Antibody Fv design against a Stage 0 sporulation protein A homolog

The target was a Stage 0 sporulation protein A homolog from Acetobacterium, and the sequence used may represent a single domain. Its binding site consisted mainly of two helical stretches and their adjoining loops, where acidic and hydrophobic side chains lay close together.

Target sequence: MNNQIACYIADDSSLIRKIMSGICDEMGLSVLAEYENGDSMYESLTMLERTSPDVIFLDINMPGRSGKDLLDLLLDLNPEFIIIIVSSVDDTLLIKECLELGASNFIHKNTGKNAMKEIITTTLKNNGLV

Starting design: VH: QVQLVQSGAEVKKPGSSVKVSCKASGGTLSRAVISWVRQAPGQGLEWMGSILVMEDKTNYAQKFQGRVTITADESTSTAYMELSSLRSEDTAVYYCARLEFMAFAHWGQGTLVTVSS VL: DIQMTQSPSSVSASVGDRVTITCRASQGIRRRLNWYQQKPGKAPKLLIYAAKRLQSGVPSRFSGSGSGTDFTLTISSLQPEDFATYYCQQVLIRYTFGQGTKVEIK

Predicted structure:
């Protein structure tokens, strides 16, 4: 197995998934799977039919299970997951709640690509992956 | 706090099937993942498959694909493992286990299945 | 599938000894590795998950280390209740156990 950082992307917007996947490709991160909803991602992570990720990009505004509930479930499943919240809404309360639950960082969906790369790079460095 | 209680030992003939139950107590949740692991006498541990109980979604080890069926009844908090076309090599203790922290944190007491003529 | 190889197959030791068991993965698994203890006639018991995290209720004389392909379980001062078989398990993709290491009385 190569040492490439493995990622999952969970977002119901195909445009956002494409943008995030493109950023990951440019940064040399391996996107192993993409999900339109959180429950299908959680199922995949618990069944291990596919290699588990290092990093999860998580849209907390997906339909279905609340993103905060999912964040909590993911960290209970594996506290070493590096979870970066991706949201279309600038919500100070939401950011605070996600950080308190253990999210590693937060990206607004309207952030420019270079700024997204900086946030991702900082997050990886702070968690000892780069 | 979480306890897994399995059905009793069984003696089976080659070619038959066995169905072992695993009942959870102490707060089984809809997100539980139950796995089945067997151990032949004097041998190591061998994962057979897993089920995400709420979704009725399974993943089986390739070795057992086609012979093992894992099911669950959320209303009774019970998972089941059925192994068909039994052979003498299937003589083993069969364990259920509950996934937590990506590890098998809670185990049933084991069920001895003996396959003999 | 990822294969897990433990060394040694068995070790003879005395109460108070430091015991080290190794586990090697056939490919990199980062820290996706667990350790279990099993006594005769009993179900396995989780000792360590994520390579080094101690499960609740497990004595601090147990420790785990490693990342990638090479992992170690250490018992700093062996106690009478520690004579058992120890298994590693990878959880990067599916679930694969090592073949076991028996720790027995010298």
């Amino acid at each position: 197995m190569n040492n490439q950082i493995a990622c999952y992307i969970a977002d119901d917007s195909s445009l956002i998934r494409k943008i995030m996947s493109g950023i990951c490709d440019e940064m040399g991160l391996s996107v192993l799977a993409e999900y339109e909803n959180g429950d299908s991602m959680y199922e995949s992570l618990t069944m291990l039919e596919r290699t588990s990720p290092d990093v999860i990009f998580l849209d907390i505004n997906m339909p279905g299970r609340s993103g905060k509930d999912l964040l909590d479930l993911l960290l209970d499943l594996n506290p070493e997951f590096i979870i970066i919240i991706v949201s279309s809404v600038d919500d100070t309360l939401l950011i605070k709640e996600c950080l308190e639950l253990g999210a590693s960082n937060f990206i607004h969906k309207n952030t420019g690509k270079n700024a997204m790369k900086e946030i991702i790079t900082t997050t990886l460095k702070n968690n000892g992956l780069v | 706090q979480v306890q897994l209680v399995q059905s009793g030992a069984e003696v089976k003939k080659p070619g038959s099937s066995v169905k072992v139950s695993c009942k959870a107590s102490g707060g089984t949740l809809s997100r539980a993942v139950i796995s089945w692991v067997r151990q032949a006498p004097g041998q190591g541990l061998e994962w057979m498959g897993s089920i995400l109980v709420m979704e009725d979604k399974t993943n089986y080890a390739q070795k057992f694909q086609g012979r093992v069926t894992i099911t669950a009844d959320e209303s009774t908090s019970t998972a089941y493992m059925e192994l068909s076309s039994l052979r003498s090599e299937d003589t083993a203790v069969y364990y259920c286990a509950r996934l937590e922290f990506m590890a098998f944190a809670h185990w049933g007491q084991g069920t001895l299945v003996t396959v003999s003529s | 599938d990822i294969q897990m190889t433990q060394s040694p197959s068995s070790v003879s030791a005395s109460v108070g000894d430091r015991v080290t068991i190794t586990c090697r993965a056939s490919q990199g698994i980062r820290r996706r590795l667990n350790w279990y203890q099993q006594k005769p006639g009993k179900a396995p018991k989780l000792l360590i998950y994520a390579a080094k995290r101690l499960q609740s209720g497990v004595p601090s004389r147990f420790s785990g280390s490693g990342s990638g392909t090479d992992f170690t379980l250490t018992i700093s001062s062996l106690q009478p209740e520690d004579f058992a078989t120890y298994y590693c398990q990878q959880v990067l993709i599916r679930y694969t156990f090592g073949q076991g290491t028996k720790v027995e009385i010298k």

Every structure and effect reported here came from computational prediction, not from measurement. Binder residues carry the prefix H: for the heavy chain or L: for the light chain and are numbered sequentially along each chain. Residues without a prefix belong to the target.

In the starting model, CDR-H2 lay against E43, M47 and E49, while CDR-H3 reached L48 and the stretch from D76 to N78. CDR-L3 followed the segment from T46 to S52, and arginines in CDR-L1 and CDR-L2 paired with D54 and E80. Each candidate was made from, and compared with, the best design at that point, called the working design.

1. For the variant carrying H:E55->L and L:Y95->W, predicted affinity rose sharply relative to the starting design. H:E55, in CDR-H2, had made no stable contact, whereas leucine packed against D39. Nearby, H:L52 gained contact with Y42, H:M54 met R65, and H:R31 formed a salt bridge with D69. In CDR-L3, tryptophan kept the packing on L48 but lacked the tyrosine's hydrogen bond to the T46 backbone. L:R53 also lost contact with P79. Removing a negative charge beside an acidic helix may have let the heavy chain settle closer, although neither mutation was tested alone. Both were carried forward.

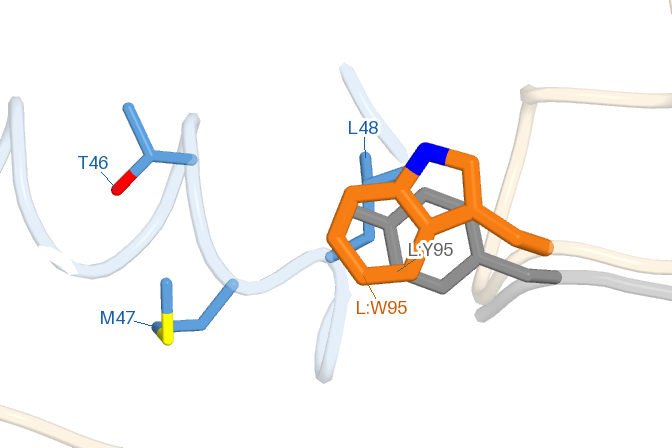
L:Y95->W is shown with T46, M47 and L48, with the old side chain in gray, the new one in orange and target residues in blue. In every panel, a dashed line is a polar contact in that particular model; the text follows the consensus of the predictions, so the two can differ.

2. Introducing H:S50->R and L:W95->M produced a large decline in predicted binding. H:S50, in CDR-H2, had only grazed M47. Arginine packed against T46 and M47 and hydrogen-bonded to the T46 backbone, but H:N59 lost its bond to the M47 backbone. Methionine at L:95 still touched L48. The long, charged arginine may have been hard to accommodate, or L48 may have been better served by an aromatic ring. Neither mutation was kept.

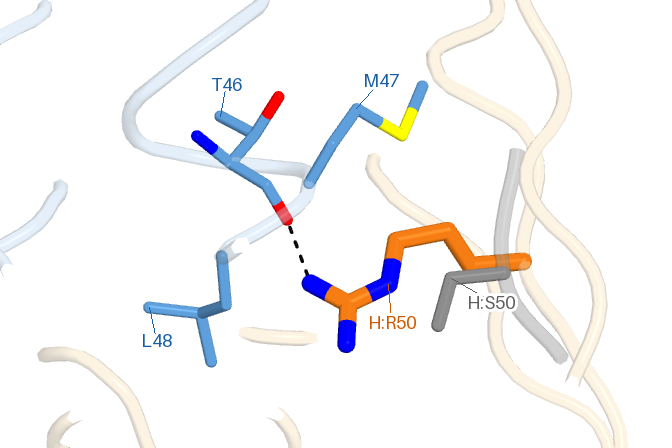
H:S50->R is shown with target residues T46, M47 and L48.

3. If H:R31->Y and H:L55->V were made, the prediction was that binding would be compromised. H:R31, in CDR-H1, had formed salt bridges with D69 and D72 and rested on L73, while tyrosine merely brushed Y42 and R65. The shorter valine at H:55 contacted E43 instead of D39. H:L52 and H:M54 lost their packing on Y42, and H:M54 also left R65. A new salt bridge from H:K57 to E49 and packing of H:F101 on D76 apparently did not compensate. The working design was unchanged.

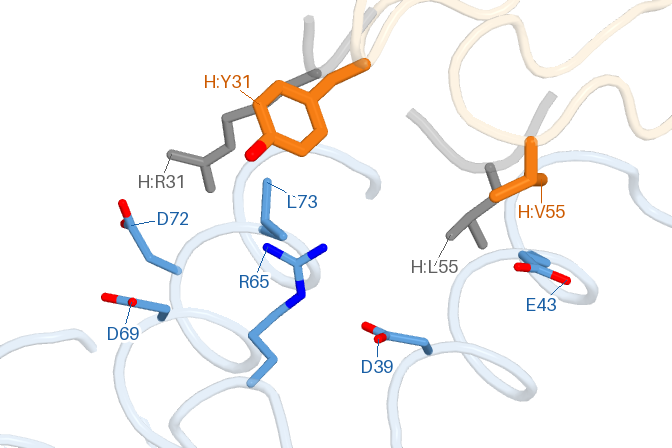
H:R31->Y and H:L55->V are shown with target residues D39, E43, R65, D69, D72 and L73.

4. For the variant carrying L:L92->I and L:W95->Y, both in CDR-L3, predicted affinity rose. Isoleucine preserved the packing on T51 and the backbone-to-backbone hydrogen bond with S52, although a further bond to S52 disappeared, as did one from L:R30 to the Q4 backbone. The restored tyrosine stayed on L48 and regained its hydrogen bond to the T46 backbone. Its hydroxyl offered a plausible explanation, but the isoleucine may also have contributed. Both mutations entered the working design.

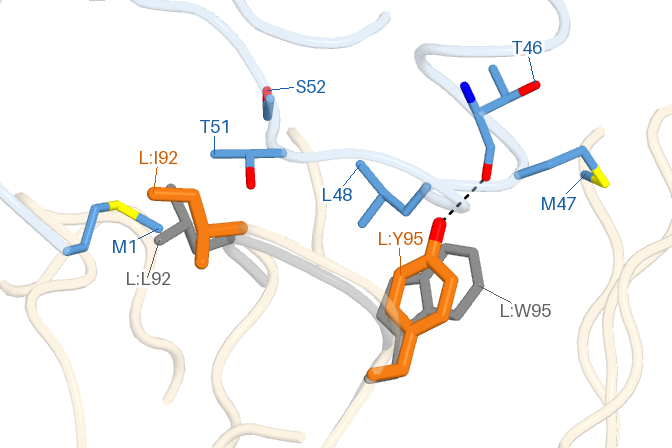
L:L92->I and L:W95->Y are shown with target residues including T46, L48, T51 and S52.

5. Introducing H:R31->N and H:L99->Y led to a steep decline in predicted binding. H:R31 had paired with D72 and packed against L73, and H:L99, in CDR-H3, had rested on L77. The new complex could not be modelled reliably, so its contacts were unknown. Loss of the positive charge and crowding by the larger tyrosine were both possible causes. The candidate was set aside.

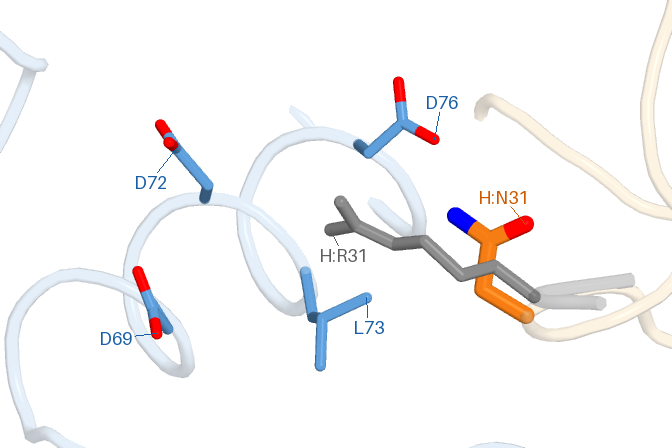
H:R31->N is shown with target residues D69, D72, L73 and D76.

6. With H:L55->Y and L:R53->H, binding was expected to be severely compromised. Where leucine had simply packed against D39, tyrosine touched D39 and E43 and hydrogen-bonded to D39 and R65. H:K57 gained packing on M47 and a salt bridge with E49, but H:M54 lost both Y42 and R65. In CDR-L2, histidine replaced the salt bridge and packing at E80 with a hydrogen bond. The bulky tyrosine may have made its contacts at the expense of H:M54, though its effect was not separated from that of the histidine. Neither mutation was retained.

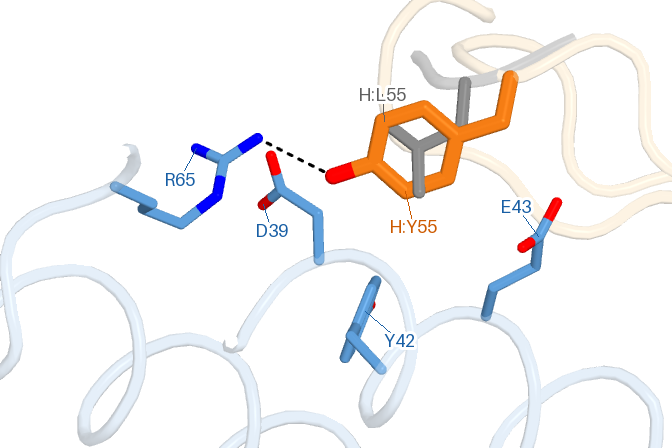
H:L55->Y is shown with target residues D39, Y42, E43 and R65.

7. For the variant carrying H:L55->V and H:N59->S, both in CDR-H2, predicted affinity fell. Valine again contacted E43 in place of D39, and H:M54 again lost R65, while H:K57 shifted from E43 to M47. Serine at H:59 stayed against M47 and E49 but hydrogen-bonded to E49 rather than to the M47 backbone, perhaps because it was too short to reach. Either change could have accounted for the decline, and the working design stood.

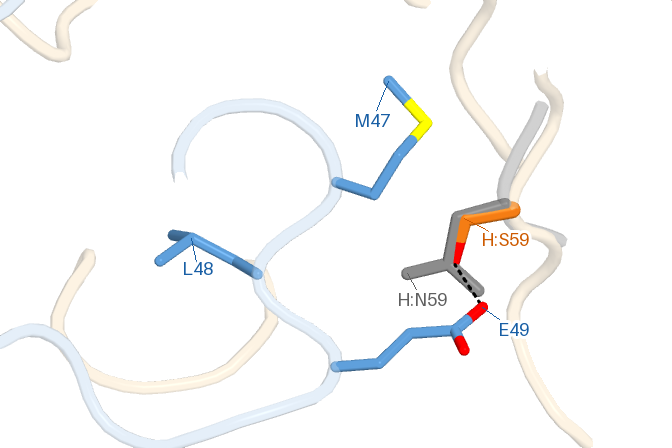
H:N59->S is shown with target residues M47, L48 and E49.

8. Introducing H:K57->M and L:V91->A gave a large drop in computed binding. Methionine in CDR-H2 packed against E43 as lysine had, and alanine in CDR-L3, like valine, made only marginal contact with L48. Elsewhere, L:I93 lost its packing on E49. These small differences did not explain the size of the effect. A positive charge near the acidic helix, or support of the loop by valine, may have mattered. Both mutations were discarded.

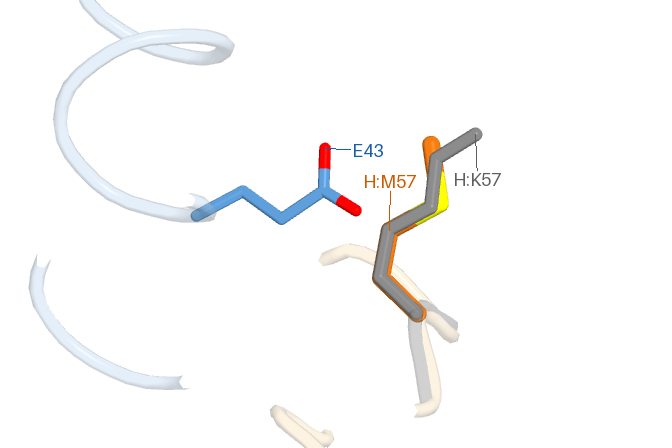
H:K57->M is shown with target residue E43.

9. If H:N59->R and L:R94->G were made, the prediction was that binding would improve. Arginine at H:59 kept the hydrogen bond to the M47 backbone and the packing on M47 and E49. L:R94, in CDR-L3, had bonded to L48 backbone to backbone, which glycine did as well. The unchanged contacts left the gain unexplained, although a positive charge might have been better placed beside E49, and glycine might have eased the turn of the loop. Both mutations were carried forward.

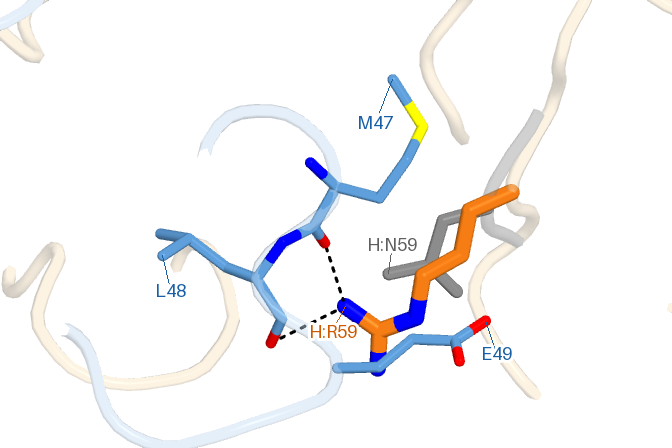
H:N59->R is shown with target residues M47, L48 and E49.

10. For the variant carrying H:K57->R and L:I93->S, modelled affinity fell. Arginine kept the packing on E43 and added a salt bridge to it. In CDR-L3, however, L:I93 had lain across E49, R50 and T51, whereas serine only skimmed L48, R50 and T51. The lost packing probably outweighed any benefit from the new charge pair, though the arginine itself may have been unfavorable. The working design was unchanged.

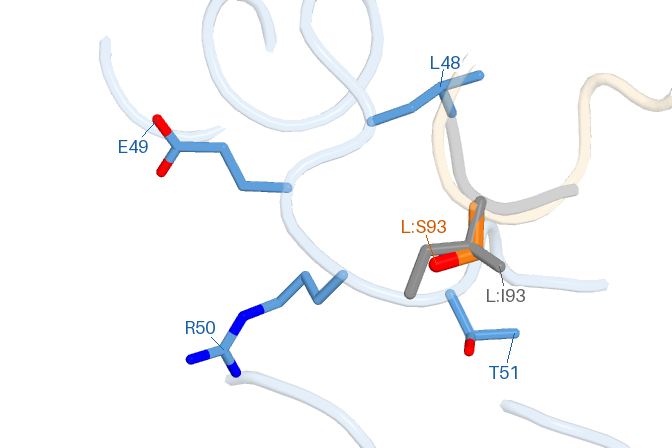
L:I93->S is shown with target residues L48, E49, R50 and T51.

11. Introducing H:R59->W and L:R53->V brought a decline in predicted binding. Tryptophan retained the bond to the M47 backbone and packed against T46 and M47, but gave up E49, and H:S50 lost contact with M47. Valine at L:53 made no lasting contact where arginine had paired with E80. H:L55 gained packing on E43, and H:K57 gained a salt bridge with E43 and contact with M47. The removal of positive charges facing an acidic surface may have outweighed these additions. Neither mutation was kept.

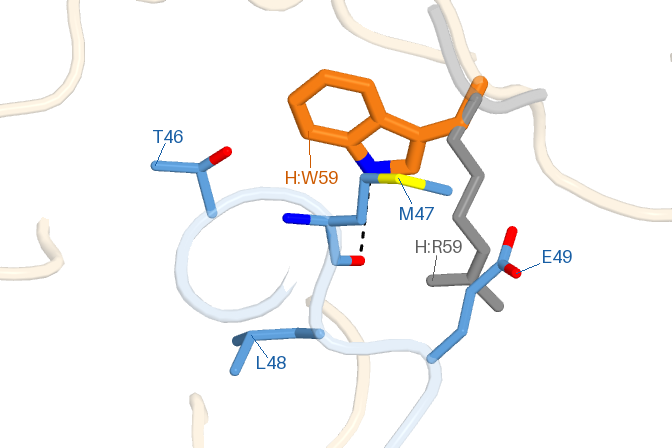
H:R59->W is shown with target residues T46, M47, L48 and E49.

12. With H:I51->L and L:R53->E, binding was expected to be essentially untouched. At H:51, in CDR-H2, either side chain made only glancing contact with M47. Glutamate at L:53 replaced the salt bridge to E80 with a nearby like charge. Unless the leucine masked a loss, that salt bridge contributed little, possibly because it was exposed to solvent. This suggested that the heavy-chain mutations were the likelier causes of the declines in candidates 6 and 11. The working design stayed as it was.

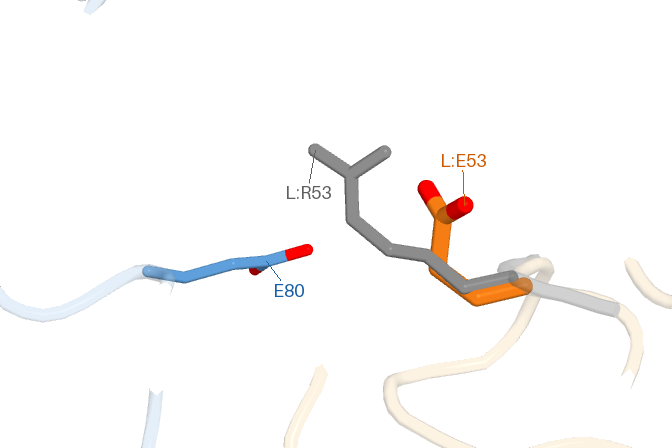
L:R53->E is shown with target residue E80.

13. For the variant carrying H:L55->W and H:F101->D, predicted affinity fell. Tryptophan extended the packing from D39 to Y42 and E43, but H:M54 lost R65, as it had with valine or tyrosine at H:55. H:S50 also lost M47. In CDR-H3, aspartate still touched P79 but lacked the backbone hydrogen bond that H:F101 had made with L77, and it brought a negative charge to an already acidic site. Either mutation could have been responsible, and both were dropped.

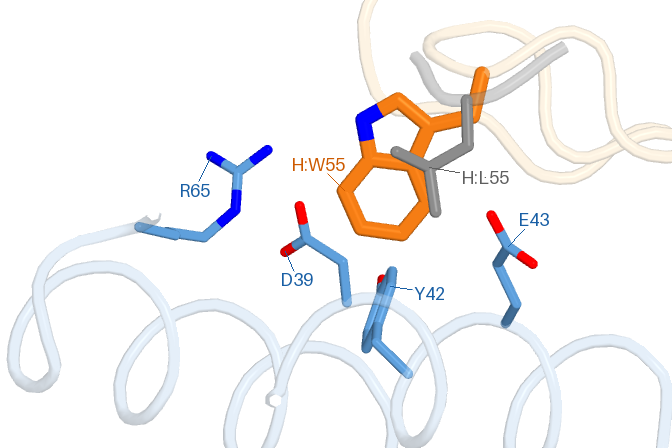
H:L55->W is shown with target residues D39, Y42, E43 and R65.

14. Introducing L:R30->P and L:I92->G caused a large decline in predicted binding. L:R30, in CDR-L1, had packed and formed a salt bridge with D54 and bonded to the S52 backbone, while proline held no steady contact. Glycine at L:92 lost the packing on T51 and the backbone bond with S52, remaining only loosely near the target loop. L:I93 lost E49, and H:S50 lost M47. L:R31 took up D54 and L:R32 the S52 backbone, apparently without making good the weakened hold on this loop. The candidate was not adopted.

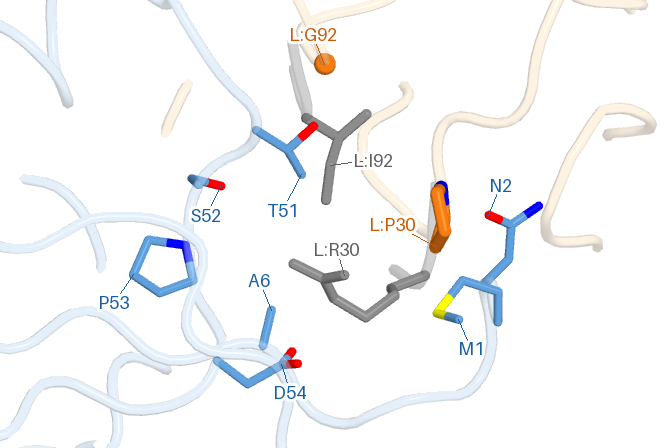
L:I92->G and L:R30->P are shown with target residues including T51, S52, P53 and D54.

The best design overall was candidate 9, which differed from the start by H:E55->L, H:N59->R, L:L92->I and L:R94->G. Its interface was modelled with confidence, and its predicted binding was far better than that of the starting design.

Final design: VH: QVQLVQSGAEVKKPGSSVKVSCKASGGTLSRAVISWVRQAPGQGLEWMGSILVMLDKTRYAQKFQGRVTITADESTSTAYMELSSLRSEDTAVYYCARLEFMAFAHWGQGTLVTVSS VL: DIQMTQSPSSVSASVGDRVTITCRASQGIRRRLNWYQQKPGKAPKLLIYAAKRLQSGVPSRFSGSGSGTDFTLTISSLQPEDFATYYCQQVIIGYTFGQGTKVEIK

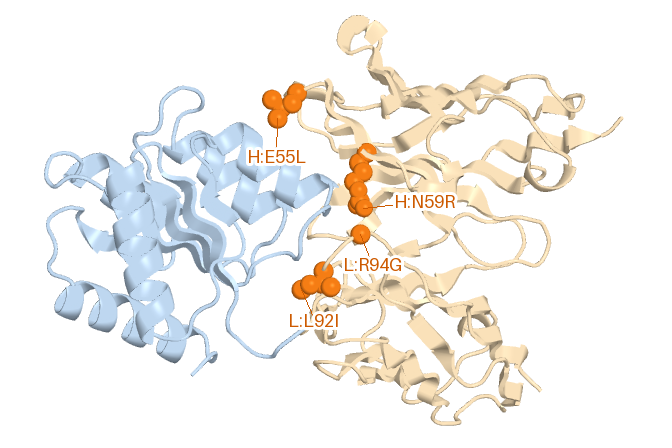
The final complex is shown with the target in pale blue, the binder in pale orange and the side chains that differ from the start as orange spheres.

Because mutations came in pairs, preferences at single positions remained inferences. On the heavy chain, the predictions favored leucine at H:55 against D39, with H:M54 packed on Y42, R65 and L73. They also favored a small residue at H:50 and positive side chains facing the acidic surface: H:R31 near D69 and D72, H:K57 at E43, and H:R59 at E49 and the M47 backbone. Hydrophobic H:L99, H:F101 and H:M102 covered L77 to P79.

On the light chain, the predictions favored isoleucines at L:92 and L:93 along the loop from E49 to S52, tyrosine at L:95 for L48 and the T46 backbone, and arginine at L:30 for D54. Glycine sufficed at L:94, and the charge at L:53 appeared to matter little. They argued against valine or aromatic residues at H:55, added bulk at H:50 or H:99, aspartate at H:101, removal of the positive charges at H:31, H:57 or H:59, proline at L:30, and smaller side chains at L:91 to L:93. New contacts were generally a poor trade when neighboring residues lost theirs.